A phenylalanine near the C-terminus of the target, an anti-sigma factor antagonist from Jatrophihabitans, marked the hydrophobic part of the site occupied by the starting nanobody.

Target sequence: MSSLSLSARRENGTAVLSLDGELDLATVPALRDTALAELGEPGTATLVLDLARLTFLDSTGIGCWIELRNHAEGAGKELALRAVPAAARRTVTIAGLAPVFGIDAS

Starting nanobody: EVQLVESGGGLVQAGGSLGLSCSASGLIFSAYTMGWYRQAPGKQREFVARILRTGNTNYADTVKGRFTISRDNAKNTVYLQMNSLKPEDTAVYYCSSRGMMGTTYWGQGTLVTVSS

Computed backbone of the complex, before any changes:
Amino acid sequence: MSSLSLSARRENGTAVLSLDGELDLATVPALRDTALAELGEPGTATLVLDLARLTFLDSTGIGCWIELRNHAEGAGKELALRAVPAAARRTVTIAGLAPVFGIDAS
Amino acid sequence: EVQLVESGGGLVQAGGSLGLSCSASGLIFSAYTMGWYRQAPGKQREFVARILRTGNTNYADTVKGRFTISRDNAKNTVYLQMNSLKPEDTAVYYCSSRGMMGTTYWGQGTLVTVSS
Repeated sequence: MSSLSLSARRENGTAVLSLDGELDLATVPALRDTALAELGEPGTATLVLDLARLTFLDSTGIGCWIELRNHAEGAGKELALRAVPAAARRTVTIAGLAPVFGIDAS
Repeated sequence: EVQLVESGGGLVQAGGSLGLSCSASGLIFSAYTMGWYRQAPGKQREFVARILRTGNTNYADTVKGRFTISRDNAKNTVYLQMNSLKPEDTAVYYCSSRGMMGTTYWGQGTLVTVSS
């Protein structure tokens, strides 16, 4: 059974949402709802997803990130990911989405 | 490797105009937020403008109405048109790029000097 814990903080126009656990079909709704609420805050120009404690990612999780970016951009805001685990980077790359996520030669 | 190369800097009189460009290589340009920052001597680098991959733009208050950022995805190039220049716009101007999984990449900078 998958679980995801979310915690949020704000710093000068940036909201940081930390993901702890697994991002999949079962946990995507919690991320989506929380992220959209943060993107709705008038003072927020950028939402950062902190992935340091992300332990699992599948295609539904990747889809959620793309949906959230599209939503942020529609509101004139930006979505960014940080502290991306190597396994998550590989999952995105294997899915053929490295260009979409701006993963370039290191 | 990702490379960002700025050009167009120089000396200009106050009230004048100058266009900067930044050519990008080693990335899928259309997937990136592009931006301009500047750093005057002895000061921290400050945000000037950004343009999202959708074309939406944001500007620092100090440049609104005077500067325009644009992008040409076919040429992998971002531009900054600077009008009504003031001496306080004197700085090294840096091009930036950031993808969603985002390391920010920086160019080497181009010097803009605005004389009074």

That residue, Phe101, met binder Met100 and Met101 in CDR3. The binder's CDR1 lay along the target's C-terminal loop, and CDR2 faced target Glu73 and Glu78. Numbering is sequential along each chain and follows no antibody scheme.

All structures were computed rather than measured, and each change in binding reflects how a structure prediction model rated the variant's interface. Every design was built on the baseline, the best design up to that point, and compared with it. Mutations were carried forward only where stated.

## Design 1

The binder bearing lysine in place of Arg53 and serine in place of Asn56 was predicted to fall far below the baseline. In CDR2, Arg53 had formed a salt bridge with target Glu73, which Asn56 only grazed. The variant could not be placed reliably. Lysine keeps the charge but offers fewer hydrogen-bond donors, a possible cause.

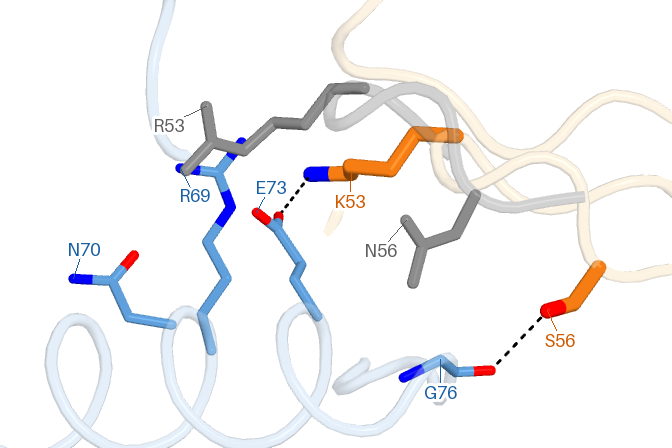
Lysine in place of Arg53 and serine in place of Asn56 near target Arg69, Asn70, Glu73 and Gly76, with old side chains gray, new ones orange and target residues blue. These views use one predicted model apiece and draw its polar contacts as dashes; only those that persist from model to model count as bonds in the text.

## Design 2

All told, the variant with glycine in place of Asn56 and leucine in place of Met100 was expected to bind about as well as the baseline. Gly56 gave up only marginal contacts. Leu100 kept methionine's packing and its backbone hydrogen bonds to target Leu81 and Phe101, and also reached Ala80, suggesting that either hydrophobic side chain could serve.

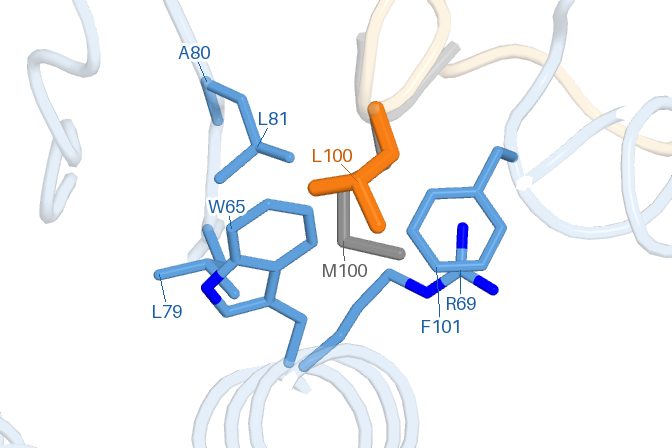
Leucine in place of Met100 among target Trp65, Arg69, Leu79, Ala80, Leu81 and Phe101.

## Design 3

For valine in place of Leu52 and lysine in place of Arg98, the predicted outcome was a loss of affinity. Leu52 in CDR2 had rested against target Lys77, and Arg98 in CDR3 had paired with target Glu78. Both replacements were shorter, but without a dependable pose neither could be singled out.

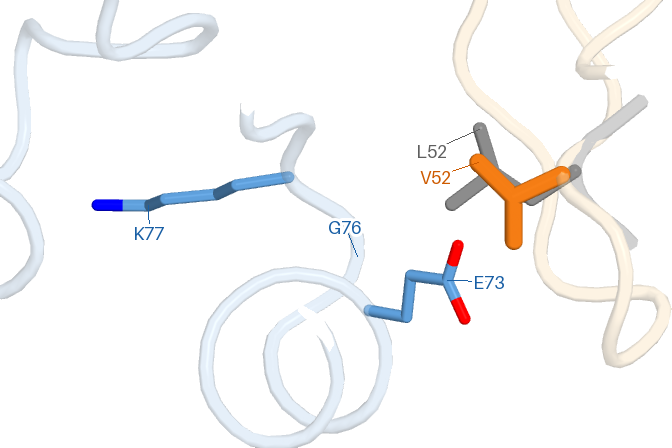
Valine in place of Leu52 beside target Glu73, Gly76 and Lys77.

## Design 4

According to the prediction, the variant with phenylalanine in place of Tyr32 and tryptophan in place of Leu52 bound far worse than the baseline. Tyr32 in CDR1 had hydrogen-bonded to target Asp104 and the Gly102 backbone. Phenylalanine lacks its hydroxyl, and tryptophan may have crowded target Lys77, although the pose was too uncertain to confirm either effect.

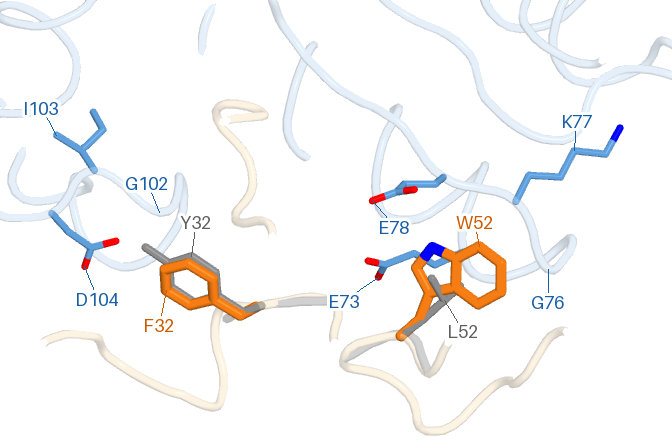
Phenylalanine in place of Tyr32 and tryptophan in place of Leu52, laid onto the earlier pose near target Lys77, Gly102 and Asp104.

## Design 5

Threonine in place of Tyr32 and serine in place of Arg53 gave much weaker computed binding. No credible pose emerged. These small side chains probably could not span the distances that tyrosine had covered to target Asp104 and arginine to target Glu73.

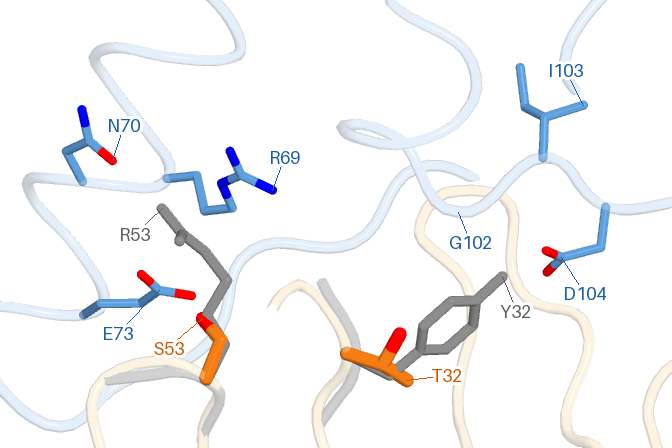
Threonine in place of Tyr32 and serine in place of Arg53, laid onto the earlier pose near target Glu73, Gly102 and Asp104.

## Design 6

The binder bearing proline in place of Ile28 and serine in place of Thr33 underperformed the baseline in the prediction. Within CDR1, Ile28 had contacted target Pro99, and Thr33 had hydrogen-bonded to target Glu78. Serine retains a hydroxyl, whereas proline restricts the backbone and may have distorted the loop. The variant's placement remained unresolved.

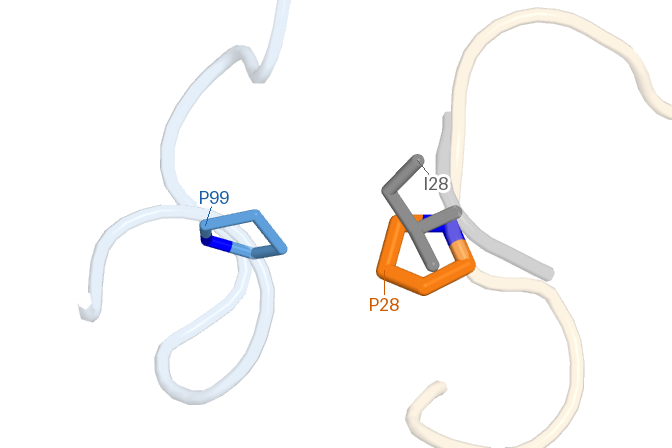
Proline in place of Ile28 beside target Pro99.

## Design 7

Overall, the variant with lysine in place of Arg50 and phenylalanine in place of Asn56 was predicted to bind much like the baseline. Lys50 in CDR2 preserved the salt bridge to target Glu78. Phe56 lay against target Glu73, Gly74 and Gly76, but this added packing brought the pair no net benefit.

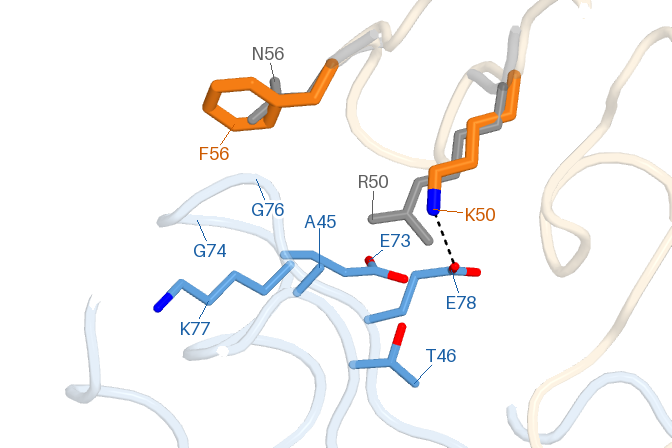
Lysine in place of Arg50 and phenylalanine in place of Asn56 near target Glu73, Gly74, Gly76 and Glu78.

## Design 8

For tyrosine in place of Ile28 and lysine in place of Tyr105, the predicted outcome was a gain of affinity. Ile28 had reached only target Pro99, while the larger ring also covered Ala98, Ile103 and Ala105. Binder Tyr32 gained a hydrogen bond to the target's Asp104 backbone. Position 105 in CDR3 merely brushed Asp104 before and after, so Tyr28 seemed the likelier contributor. Both mutations entered the baseline.

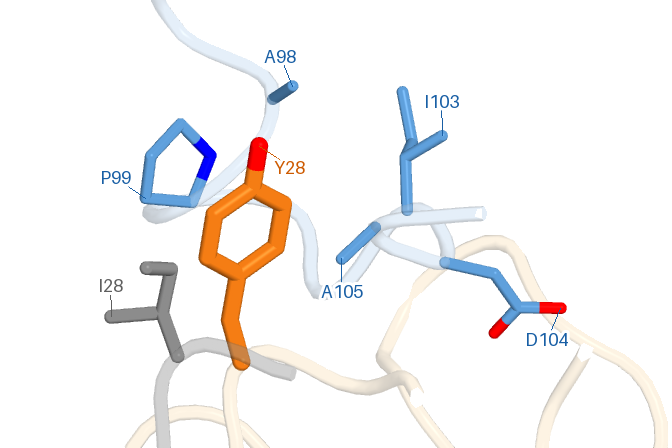
Tyrosine in place of Ile28 against target Ala98, Pro99, Ile103, Asp104 and Ala105.

## Design 9

As modelled, the variant with phenylalanine in place of Tyr28 and alanine in place of Arg50 bound worse than the baseline. Phe28 retained only target Pro99. Ala50 forfeited the salt bridge to target Glu78 and hydrogen bonds to Thr46 and the Ala45 backbone. Either loss could have accounted for the result.

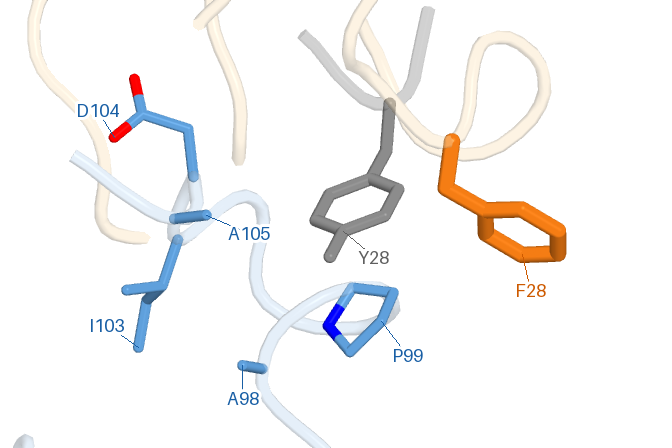
Phenylalanine in place of Tyr28 near target Ala98, Pro99, Ile103 and Ala105.

## Design 10

Weaker binding was computed for asparagine in place of Gly99. Glycine had made little contact from CDR3, whereas asparagine hydrogen-bonded to the backbone of target Gly102. However, binder Tyr28 lost target Ala98 and Ile103, and binder Val2 lost target Asp104. These losses may have outweighed the new bond and small packing gains elsewhere.

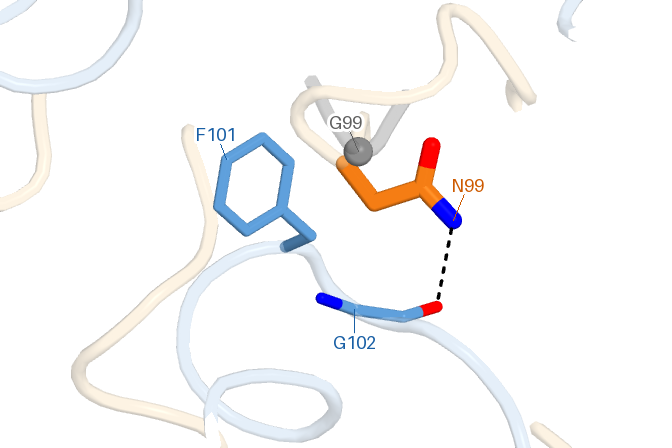
Asparagine in place of Gly99 beside target Phe101 and Gly102.

## Design 11

The binder bearing serine in place of Arg98 was predicted to underperform the baseline. The salt bridge to target Glu78 disappeared, as did binder Arg50's hydrogen bonds to target Ala45 and Thr46. Arginine therefore appeared useful despite the like charge of nearby target Arg82. Design 3, with lysine here, was consistent with a need for more than charge alone.

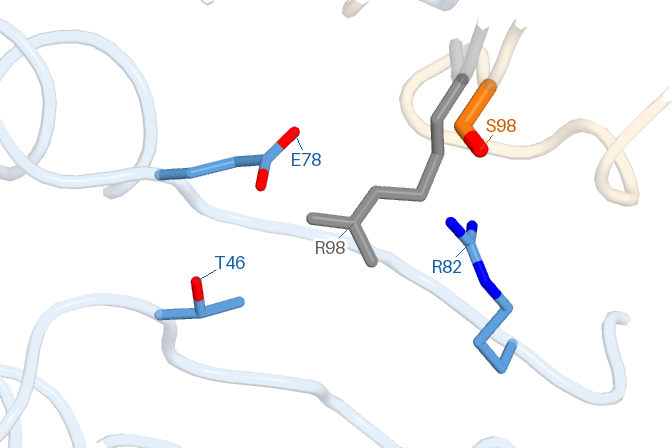
Serine in place of Arg98 near target Thr46, Glu78 and Arg82.

## Design 12

On balance, the variant with asparagine in place of Gly99 and phenylalanine in place of Met101 was expected to bind about as strongly as the baseline. Asn99 again bonded to target Gly102. Binder Phe101 kept most of methionine's hydrophobic contacts and added target Arg89, but lost Trp65 and the backbone bond to target Phe101. Comparison with design 10 suggested that the ring offset the cost of Asn99.

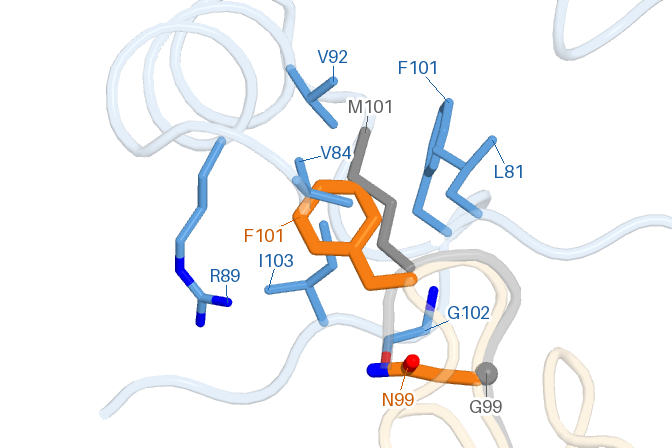
Asparagine in place of Gly99 and phenylalanine in place of Met101 among target Leu81, Val84, Arg89, Phe101, Gly102 and Ile103.

## Design 13

For asparagine in place of Thr54 and asparagine in place of Gly99, the prediction was a gain of affinity. Thr54 in CDR2 had simply leaned on target Glu73, while Asn54 also hydrogen-bonded to its backbone. Binder Arg53 gained a bond to target Asn70, and Asn99 engaged target Gly102. Since Asn99 alone had been unfavorable, the gain appeared to depend on Asn54, alone or in combination. Both mutations joined the baseline.

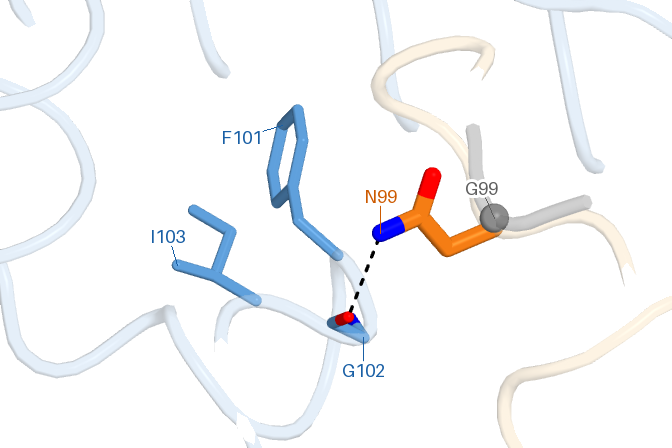
Asparagine in place of Gly99 beside target Phe101, Gly102 and Ile103.

## Design 14

According to the prediction, the variant with valine in place of Leu27 and valine in place of Met101 bound far worse than the baseline. Position 27 in CDR1 hardly engaged the target in either form. Val101 kept target Val84 and Ile103 but lost Arg89 and Phe101. It was probably too short for a space that methionine and phenylalanine had filled, though an effect of Val27 on its loop was not excluded.

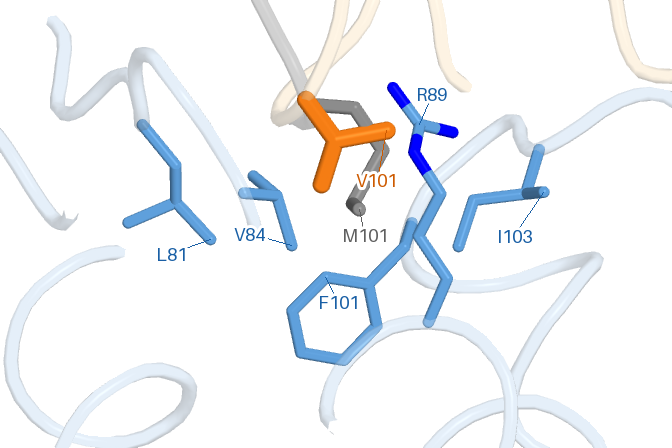
Valine in place of Met101 among target Leu81, Val84, Arg89, Phe101 and Ile103.

## Design 15

Much weaker binding was computed for isoleucine in place of Leu52 and asparagine in place of Arg53. Asn53 kept a hydrogen bond to target Asn70 but lost the Glu73 salt bridge, and Ile52 moved away from target Gly76 and Lys77. The pose shifted, breaking the bonds from binder Tyr32 to target Gly102 and from binder Thr33 to target Glu78. This stretch of CDR2 thus seemed to help position the whole binder.

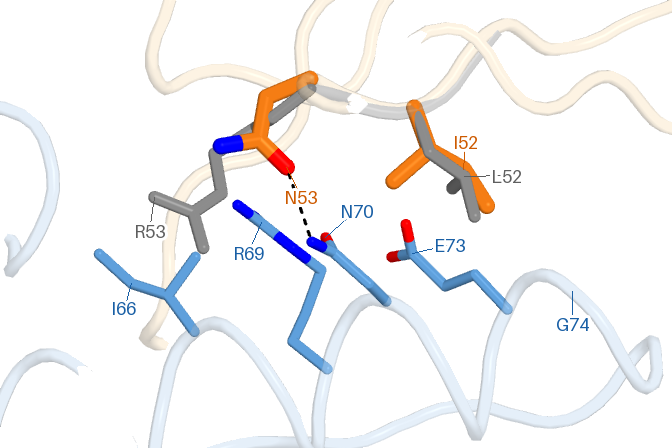
Isoleucine in place of Leu52 and asparagine in place of Arg53 near target Arg69, Asn70 and Glu73, with the old binder laid onto the new pose.

## Design 16

The binder bearing valine in place of Arg53 was predicted to fall far short of the baseline, and it had no reliable pose. Arginine had lain against target Arg69 despite their like charges, hydrogen-bonded to Asn70 and paired with Glu73. This lone mutation isolated its importance. Together with the lysine, serine and asparagine variants, it suggested a need for both arginine's reach and its guanidinium group.

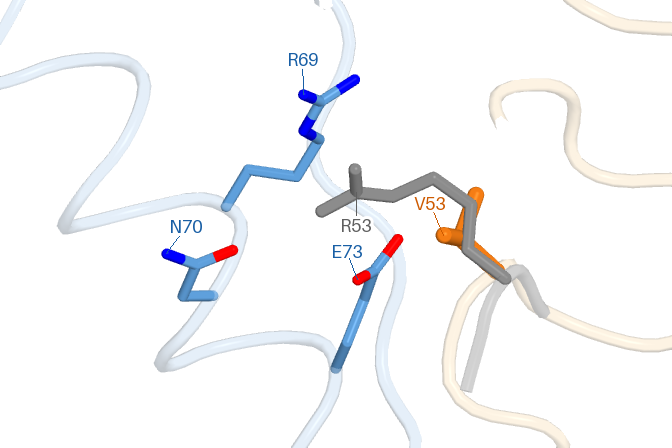
Valine in place of Arg53, laid onto the earlier pose near target Arg69, Asn70 and Glu73.

## Design 17

All told, the variant with phenylalanine in place of Asn99 was expected to bind much more weakly. It could not be positioned with confidence. The ring cannot reproduce asparagine's side-chain hydrogen bonding near target Gly102, but glycine had also been tolerated, so excess bulk was the likelier explanation.

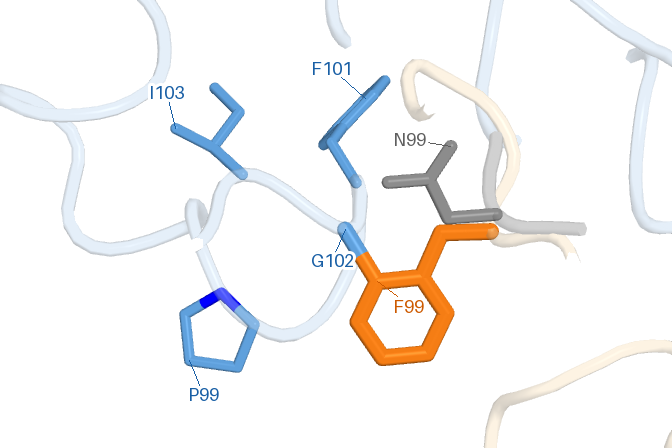
Phenylalanine in place of Asn99 near target Pro99, Phe101, Gly102 and Ile103.

## Design 18

For asparagine in place of Tyr28 and lysine in place of Arg50, the predicted outcome was a large loss of affinity, with no trustworthy pose. Tyr28 had covered target Ala98, Pro99 and Gly102, a surface poorly suited to a small polar residue. Lys50 had been tolerated in design 7, which pointed toward Asn28, although Arg50's bonds to target Ala45 and Thr46 may also have mattered.

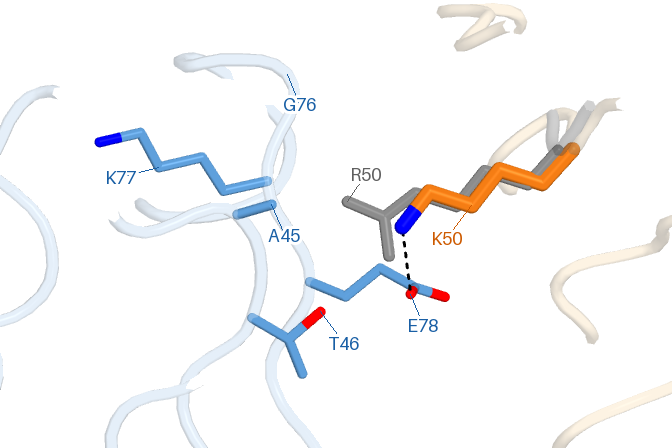
Lysine in place of Arg50 near target Ala45, Thr46 and Glu78.

## Design 19

As modelled, the variant with tyrosine in place of Lys105 bound better than the baseline. Lysine had made no lasting contact, whereas the restored tyrosine hydrogen-bonded to target Asp104. Binder Arg50 added packing with target Ala45, and binder Leu52 with target Glu78. The reversion was kept, and it supported Tyr28 as the source of the gain in design 8.

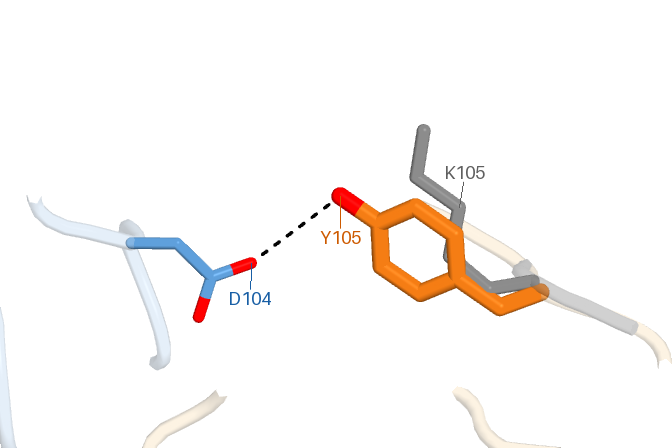
Tyrosine in place of Lys105 beside target Asp104.

## Final design and preferences of the target

Design 19 was the best overall, with a confidently modelled interface and far better predicted binding than the start. It carried tyrosine in place of Ile28, asparagine in place of Thr54 and asparagine in place of Gly99.

Final sequence: EVQLVESGGGLVQAGGSLGLSCSASGLYFSAYTMGWYRQAPGKQREFVARILRNGNTNYADTVKGRFTISRDNAKNTVYLQMNSLKPEDTAVYYCSSRNMMGTTYWGQGTLVTVSS

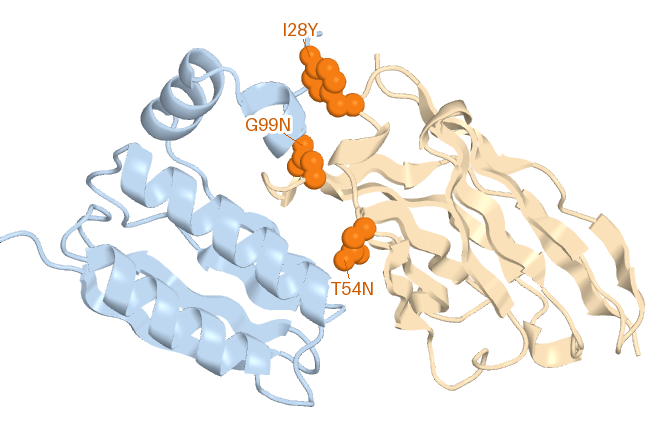
The whole final complex, with the target pale blue, the binder pale orange and side chains that differ from the start as orange spheres.

The predictions favored a hydrophobic CDR3 tip flanked by polar anchors. Around target Phe101, methionine or leucine suited binder position 100, and methionine or phenylalanine suited position 101. Target Glu73 was best served by binder Arg53 and Asn54, with Leu52 alongside. Target Glu78 called for Arg98, a positive charge at position 50 and, more tentatively, the hydroxyl of Thr33. Along the target's segment from Pro99 to Asp104, the preferred binder residues were tyrosines, at position 28 for packing and at 32 and 105 for hydrogen bonding. Binder position 56 was permissive, and Asn99 was favorable only when paired with Asn54.

The predictions argued most directly against removing Arg53 or Arg98 and against a bulky ring at binder position 99. From paired mutations, and so less certainly, they also disfavored replacing Leu52 or Tyr32 and placing small side chains at binder positions 28, 50 or 101.